Designing a nanobody against a wheat xylanase inhibitor domain protein

The target is a xylanase inhibitor C-terminal domain-containing protein from Triticum (wheat), possibly a single domain of it: MSEYSFLRFDANIPSQPPPGVHRQSTHILTPTQKSGHSYYVNLAGVRVGNSRVPSVTGEMFRRRRSGVGGCMIDIGTKMTAFVHAAYTHVEQAVRLHLQHRRAHFVQLQGHHLCVHQPAPHHDVLPSMTLHFENCAWLRVMPEHMFMKIVDEAGHQYQCLGLVSAWDMTVIGAMQQINHRFIFDLQASNPTLSFNPEACHLD

The starting nanobody is: QVQLVESGGGLVQPRGSLRLSCAASGFTDPPFFMSWYRQAPGKEREMVSTIIESGNVINYSDSVKGRFTISRDNAKNTVYLHMNSLKPEDTAVYYCNAISFGDSPWGQGTQVTVSS

Predicted starting complex, target first:
Amino acid sequence: MSEYSFLRFDANIPSQPPPGVHRQSTHILTPTQKSGHSYYVNLAGVRVGNSRVPSVTGEMFRRRRSGVGGCMIDIGTKMTAFVHAAYTHVEQAVRLHLQHRRAHFVQLQGHHLCVHQPAPHHDVLPSMTLHFENCAWLRVMPEHMFMKIVDEAGHQYQCLGLVSAWDMTVIGAMQQINHRFIFDLQASNPTLSFNPEACHLD
Amino acid sequence: QVQLVESGGGLVQPRGSLRLSCAASGFTDPPFFMSWYRQAPGKEREMVSTIIESGNVINYSDSVKGRFTISRDNAKNTVYLHMNSLKPEDTAVYYCNAISFGDSPWGQGTQVTVSS
Repeated sequence: MSEYSFLRFDANIPSQPPPGVHRQSTHILTPTQKSGHSYYVNLAGVRVGNSRVPSVTGEMFRRRRSGVGGCMIDIGTKMTAFVHAAYTHVEQAVRLHLQHRRAHFVQLQGHHLCVHQPAPHHDVLPSMTLHFENCAWLRVMPEHMFMKIVDEAGHQYQCLGLVSAWDMTVIGAMQQINHRFIFDLQASNPTLSFNPEACHLD
Repeated sequence: QVQLVESGGGLVQPRGSLRLSCAASGFTDPPFFMSWYRQAPGKEREMVSTIIESGNVINYSDSVKGRFTISRDNAKNTVYLHMNSLKPEDTAVYYCNAISFGDSPWGQGTQVTVSS
């Protein structure tokens, strides 16, 4: 089943979200200049399931004056990558979540955390919540946090679909699915706004 | 089975130019990050530039900004480093790194020497 995300840039932006839907906003850091290719946000923390990952701090996601680091949101990148220090703690939190629910998980070649399918319960796999400055948050459901892998013998797994990066964090397309994202780039204080929105394709 | 092969290094005069290439093979999908690093004798390996799957460039080190340009061709799984206005301080072995799902291979490196 294909699901879609909508990315909008400031032209023709609807002024209001659908009824009953709350739009959240956080600041977009102005690019240092010239490139104009990157949209940076201040990620402040991460939850796995209902638990804040306490060792993951906003400092880990801070963009430095040199232009190194930070947290970027990008639809052209498939998977979310966490800077390595944060990745390590998030991966461990996922591992602990799986252990607490007694999931049988393994490490496959090239994939760190894989749960055998079918899983015993629907809620064995955790959600992830990305917390931004200004109290905005983005919830990523398990089906967009894990990817299906089939081995050579035909066994099926759900494997964690996050990667580790050296210097920065990028929120990728899989973690943006079923949300409308609105980039207001022309204001003196640029903002990223987002709300849940399912795309119905017949 | 994944592998990176750098090429294009050599000896060049100051203010000259070189183009490095890094060909990636064995990946199912284009790598998420492709980066150039360099290591001068007696120094630690340092980041030069990084380009992500979308083609956006996310980093240039301060020492190369305005002189080097990174680009990638996802259809060929190849990343390029266009180096202009070369200085003796740019002398190093240049390494390619790719980050994909579960793999972070390094190339063998290509030597760039800027002679005075």

Residues are numbered sequentially along each chain, not by an antibody scheme. No binding was measured: every structure and outcome here comes from a structure prediction model.

The site on the target consists mostly of strands and loops. It offers nonpolar side chains such as Val68, Met72, Met79, Val163, Trp166 and Met168, mixed with polar and charged ones such as Asp74, Lys78, His84 and Asp167. The starting nanobody cannot be placed on the target with confidence. Each step makes substitutions in its binding loops, CDR1 to CDR3, and is compared with the parent sequence, the best design up to that point.

Step 1. I99L, in CDR3, leaves predicted binding about the same. The binder's Leu99 rests against the target's Val163, Ser164 and Ala165. Leucine and isoleucine are equally large and similarly nonpolar, which may be why neither has an advantage. The substitution is not kept.

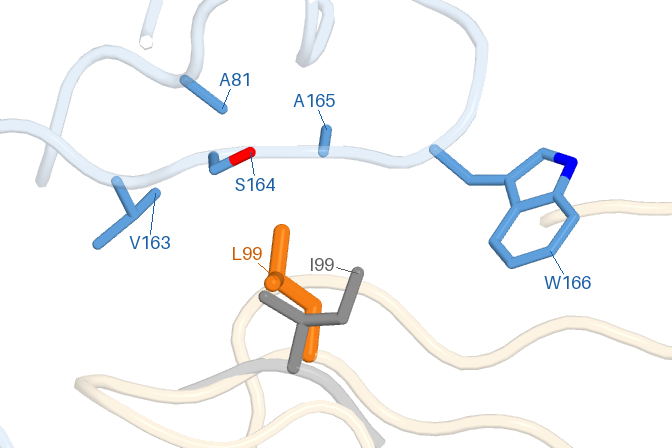
I99L, with the old side chain in gray, the new one in orange and target residues, including Val163, Ser164 and Ala165, in blue. Dashes in these pictures mark polar contacts in a single prediction; the text counts only contacts that most of the models share.

Step 2. F32L + F101L + G102K is predicted to be harmless but no improvement, so the parent sequence stays. In CDR1, Leu32 lies against the target's Met79 and Val163. In CDR3, Leu101 meets the target's Met147 and Gly161, and Lys102 reaches its Gly110 and His111. Without a reliable starting pose, there are no earlier contacts to weigh these against.

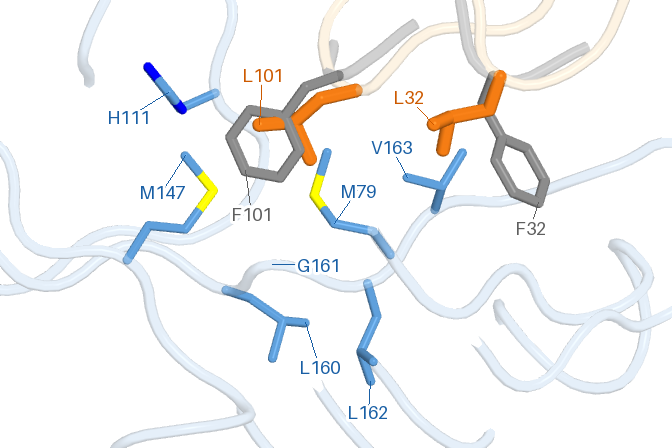
F101L and F32L beside target residues including Met79, Met147, Gly161 and Val163.

Step 3. N56H + I99Y + F101T is predicted to bind worse and is dropped. It puts rings at position 56 in CDR2 and position 99 in CDR3, and trades the ring at 101 for a small polar side chain. Neither design docks convincingly, so contacts cannot explain the loss.

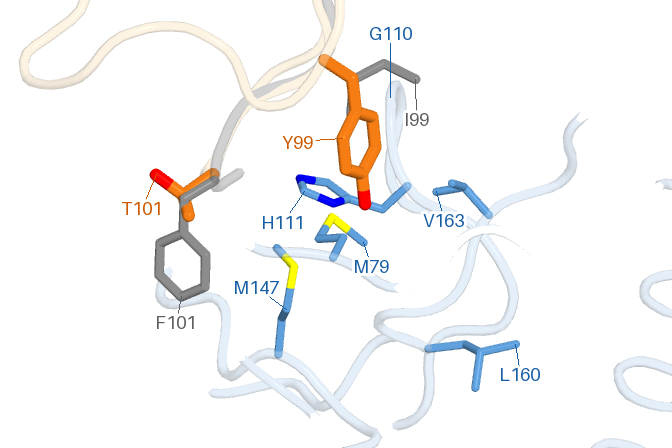
I99Y and F101T near the target's Met79, His111 and Val163, with the old binder overlaid on the new pose.

Step 4. F32V + F33W + E53D gives a poorer predicted binder and is set aside. One CDR1 side chain shrinks, its neighbor grows, and an acid in CDR2 shortens by a carbon. The pose remains uncertain, and no single substitution can be blamed.

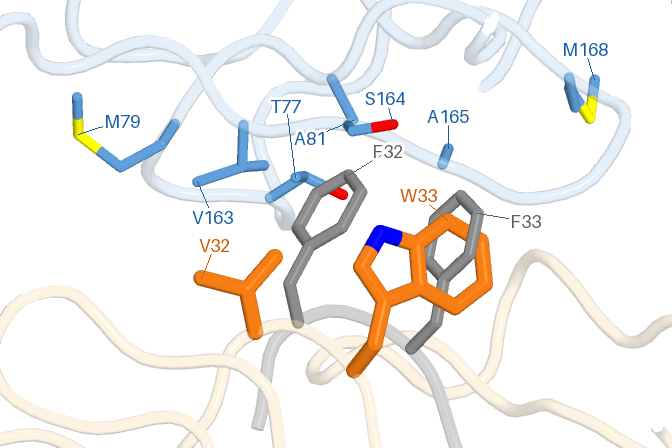
F33W and F32V with the target's Thr77, Met79, Val163 and Met168.

Step 5. F101I makes no real difference to predicted binding and is not adopted. This CDR3 position loses its aromatic ring but stays hydrophobic. The binder's placement is still too doubtful to say what it touches.

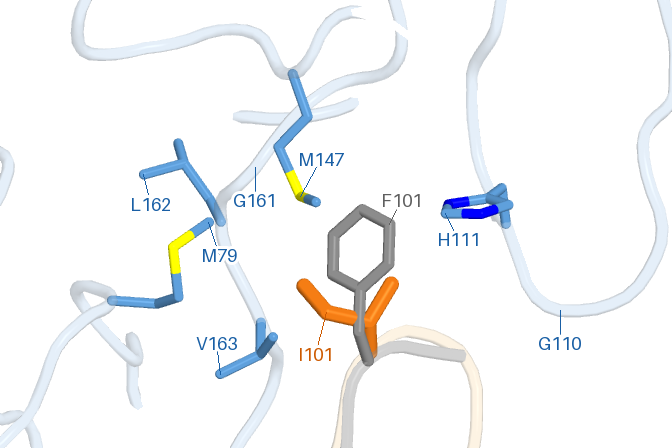
F101I among the target's Met79, His111, Met147 and Val163.

Step 6. With I58V + N97L + G102M, predicted binding is about level with the parent sequence, which is retained. The substitutions trim a CDR2 side chain and make CDR3 more hydrophobic. The extra nonpolar surface does not bring a dependable pose.

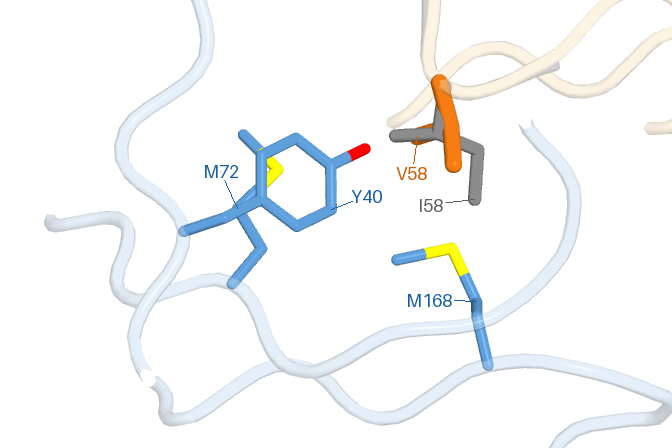
I58V beside the target's Tyr40, Met72 and Met168.

Step 7. F32I + F33H + I99R is expected to be a weaker binder and is discarded. Both neighboring CDR1 phenylalanines are replaced, and CDR3 gains a positive charge. Losing hydrophobic surface could be the cost, but there is no trustworthy pose to check this against.

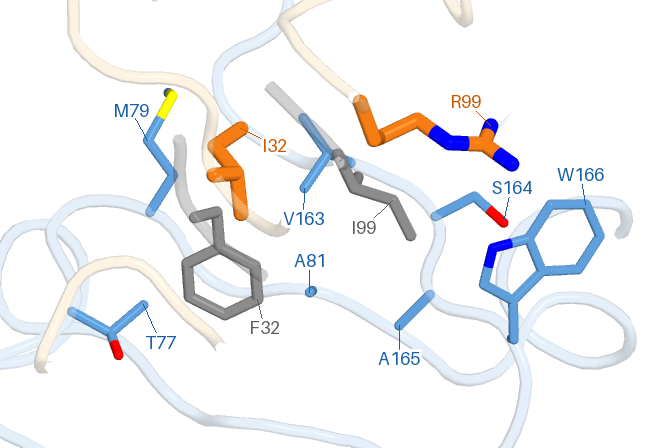
F32I and I99R near the target's Met79, Val163, Ala165 and Trp166.

Step 8. S54D + N56L + I99L is predicted to be harmful and is not kept. I99L alone is neutral in step 1, so suspicion falls on the two CDR2 substitutions or on the combination. With the placement unresolved, contacts offer no explanation.

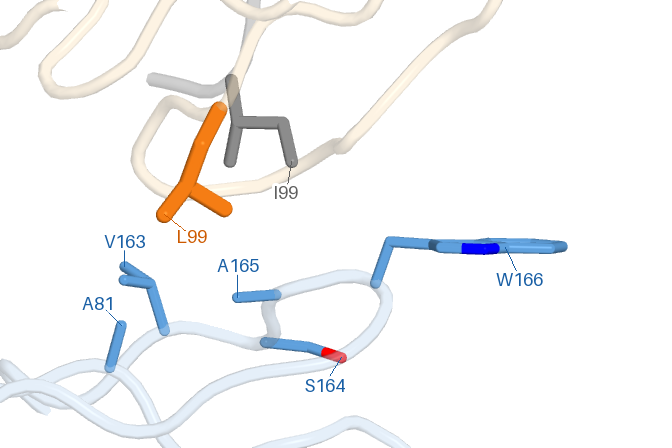
I99L with the target's Ala81, Val163, Ser164, Ala165 and Trp166.

Step 9. S54E is predicted to bind far better, and this variant becomes the parent sequence. The nanobody now has a well-defined pose, yet Glu54 in CDR2 only grazes the target's Gly76. The gain belongs to this substitution alone, but so faint a contact does not explain it. The effect may be indirect, perhaps through the way the loop sits. Negative charge here is no guarantee, since the shorter aspartate is part of the unfavorable combination in step 8.

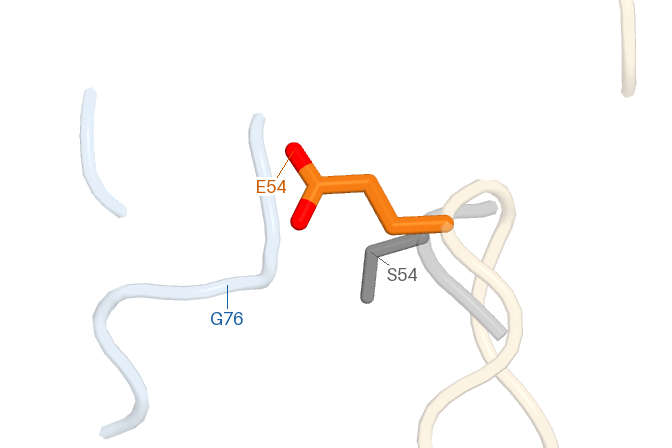
S54E next to the target's Gly76, with the old binder overlaid on the new pose.

Step 10. With E53R + G102F + S104V, predicted binding is far weaker, and the variant is dropped. In the parent sequence, Glu53 forms a salt bridge with the target's Lys78. The backbone of the binder's Gly102 hydrogen bonds to the target's Gly110 and His112, and the binder's Ser104 to the backbone of the target's Ser164. After the substitutions, the pose is uncertain again. Arginine could repel the lysine, phenylalanine could restrict a backbone that glycine leaves flexible, and valine has no hydroxyl. Any of these might contribute.

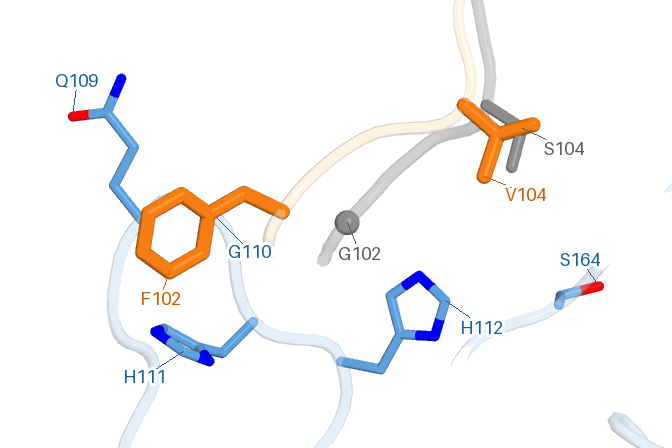
G102F and S104V near the target's Gly110, His112 and Ser164, with the variant overlaid on the earlier pose.

Step 11. N56R + S100F + S104F is expected to be a stronger binder, and all three substitutions carry forward. The binder's Asn56 has no consistent partner, whereas Arg56 forms a salt bridge with the target's Asp74. At position 104, serine's hydrogen bond gives way to a ring packed against the target's His84, Ser164, Ala165 and Trp166. Position 100 only brushes the target's Val163, before and after. Elsewhere, the binder's Lys65 gains packing against the target's Gln33, while the binder's Ile52 loosens from the target's Gly76. The charge pair and the broad packing at 104 are the likeliest sources of the gain, though neither is tested alone.

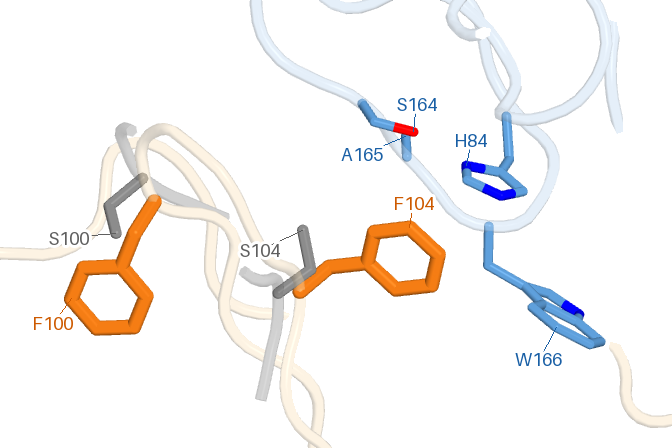
S104F and S100F with the target's His84, Ser164, Ala165 and Trp166.

Step 12. I52T + N59V + D103G is a better predicted binder and becomes the parent sequence. The binder's Asn59 hydrogen bonds to the target's Tyr40, while Val59 instead nestles against the target's Val68 and Met72, a good nonpolar match. Thr52 and Gly103 make only glancing contact, with the target's Thr77 and Ser164 respectively, and the residues they replace also do little at the interface. The binder's Phe32 gains packing against the target's Lys78. The binder's Lys65 loses its contact with the target's Gln33, but also no longer sits near the like charge of the target's Arg63. Better packing and less repulsion may both help.

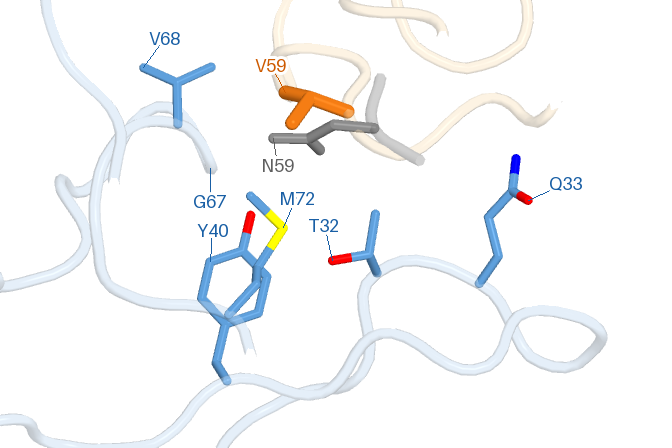
N59V among target residues including Tyr40, Val68 and Met72.

Step 13. F104R is predicted to bind about as well as the parent sequence, so Phe104 stays. Arginine covers the same target residues, His84, Ser164, Ala165 and Trp166, and adds hydrogen bonds to His84 and Ser164 and a backbone hydrogen bond with Trp166. The cost of stripping water from a charged group may offset those bonds. The patch seems to accept either a ring or a long chain that spans it.

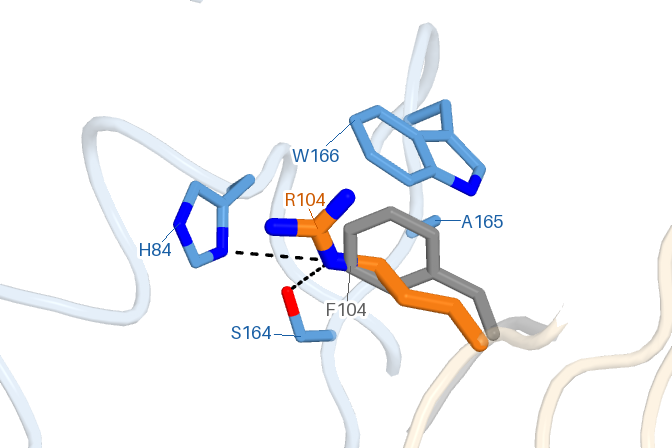
F104R beside the target's His84, Ser164, Ala165 and Trp166.

Step 14. F32Y + T50G + F101P is predicted to bind far worse and is rejected. Tyr32 preserves phenylalanine's contacts with the target's Lys78, Met79 and Val163, making it the least likely culprit. Gly50 gives up threonine's packing against the target's Met168. Phe101 fits among the target's Met79, His111, Met147, Gly161 and Val163, of which proline retains only Met79. The binder's Phe104 also slips off the target's Ala165. Lost packing in CDR2 and CDR3 is a plausible cause, perhaps compounded by proline's rigid backbone.

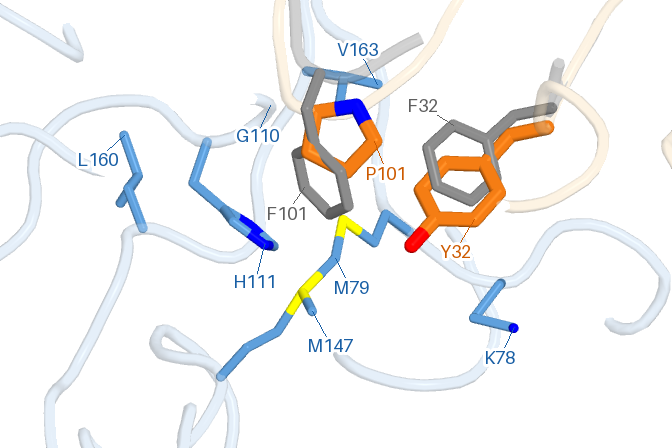
F101P and F32Y with the target's Lys78, Met79, His111, Met147 and Val163.

Step 15. R56Y + V59G + F104I is a much poorer predicted binder and is not kept. Tyr56 still lies against the target's Gly76, but loses arginine's salt bridge to Asp74 and hydrogen bond to Thr77. Gly59 has no side chain to offer the target's Val68 and Met72. Ile104 holds on to the target's Ser164 and Ala165 but not His84 or Trp166. All three positions lose contacts, so the damage may be shared.

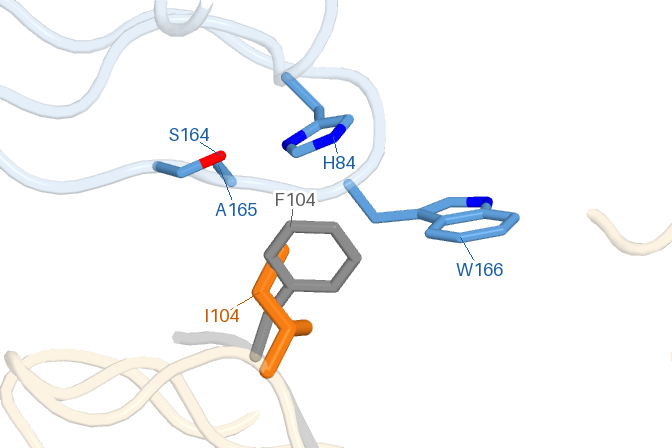
F104I near the target's His84, Ser164, Ala165 and Trp166.

Step 16. R56N + I58K + V59N is expected to be a far weaker binder, and the parent sequence stands. Positions 56 and 59 return to asparagine, giving up the salt bridge with the target's Asp74 and the close fit against its Val68 and Met72. The binder's Ile58 sits against the target's Met72 and Met168, whereas Lys58 finds no lasting partner, probably because a charge suits those methionines poorly. Packing also disappears between the binder's Phe32 and the target's Lys78, and between the binder's Met47 and the target's Met168, suggesting a wider loosening.

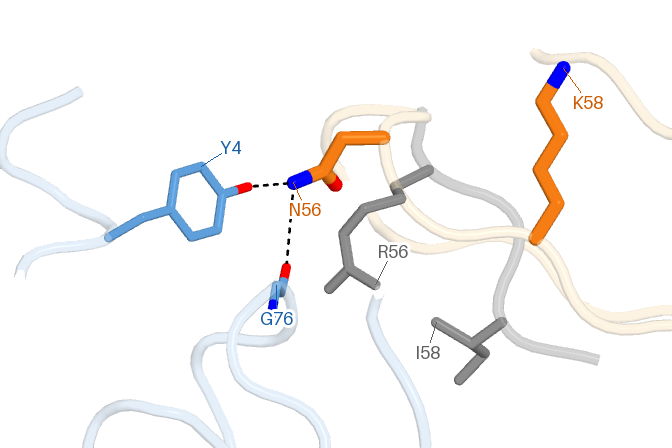
I58K and R56N with the target's Tyr4 and Gly76, the old binder overlaid on the new pose.

Step 17. F101I leaves predicted binding essentially unchanged and is not carried forward. Phenylalanine's firm packing gives way to light contacts across much the same part of the target, including Met79, His111, Met147 and Val163. The binder's Phe32 also loses its packing against the target's Lys78. These looser contacts do not explain the tie, but it suggests that a bulky hydrophobic side chain can serve here without a ring.

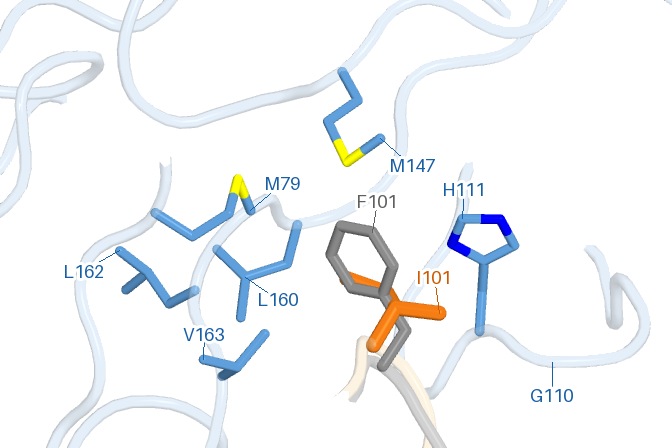
F101I among target residues including Met79, His111, Met147, Leu160 and Val163.

The best design is the one from step 12, which carries I52T + S54E + N56R + N59V + S100F + D103G + S104F and is predicted to bind far better than the start: QVQLVESGGGLVQPRGSLRLSCAASGFTDPPFFMSWYRQAPGKEREMVSTITEEGRVIVYSDSVKGRFTISRDNAKNTVYLHMNSLKPEDTAVYYCNAIFFGGFPWGQGTQVTVSS

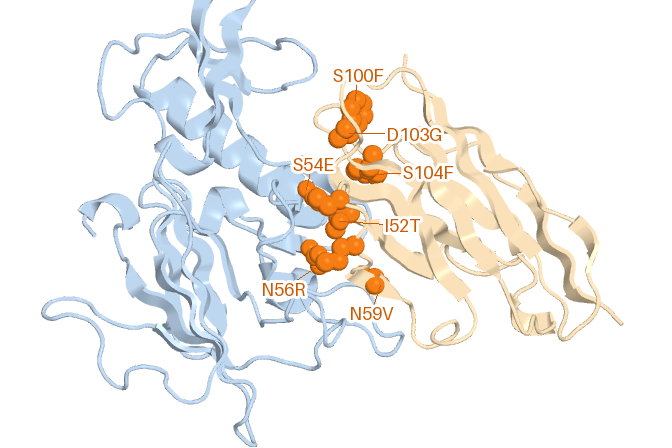
The whole final complex, with the target in pale blue, the binder in pale orange and side chains that differ from the start as orange spheres.

The predictions favor a broad hydrophobic interface with a few well-placed polar contacts. In the confidently modelled final complex, the binder's Phe32, Ile99 and Phe101 gather around the target's Val163, with both rings also meeting its Met79. The binder's Phe33, Met47, Thr50 and Ile58 surround the target's Met168, and Val59 covers the target's Val68 and Met72. Like Met47, the binder's Tyr37 and Trp106 belong to the framework. Both lean on the target's Trp166, and Tyr37 hydrogen bonds to its Asp167.

In CDR2, the predictions favor glutamate at 54, the one substitution that brings a large gain by itself, although its contacts do not show why. They also favor arginine at 56, opposite the target's Asp74, and branched nonpolar side chains at 58 and 59. In CDR3, position 101 accepts phenylalanine or isoleucine, and position 104 accepts phenylalanine or arginine, both long enough to reach the target's His84 and Trp166.

The predictions disfavor designs with glycine at binder position 50 or 59, proline at 101, a positive charge at 53 or 58, or no arginine at 56. These warnings all come from combined substitutions, so they apply more firmly to the combinations than to any one residue.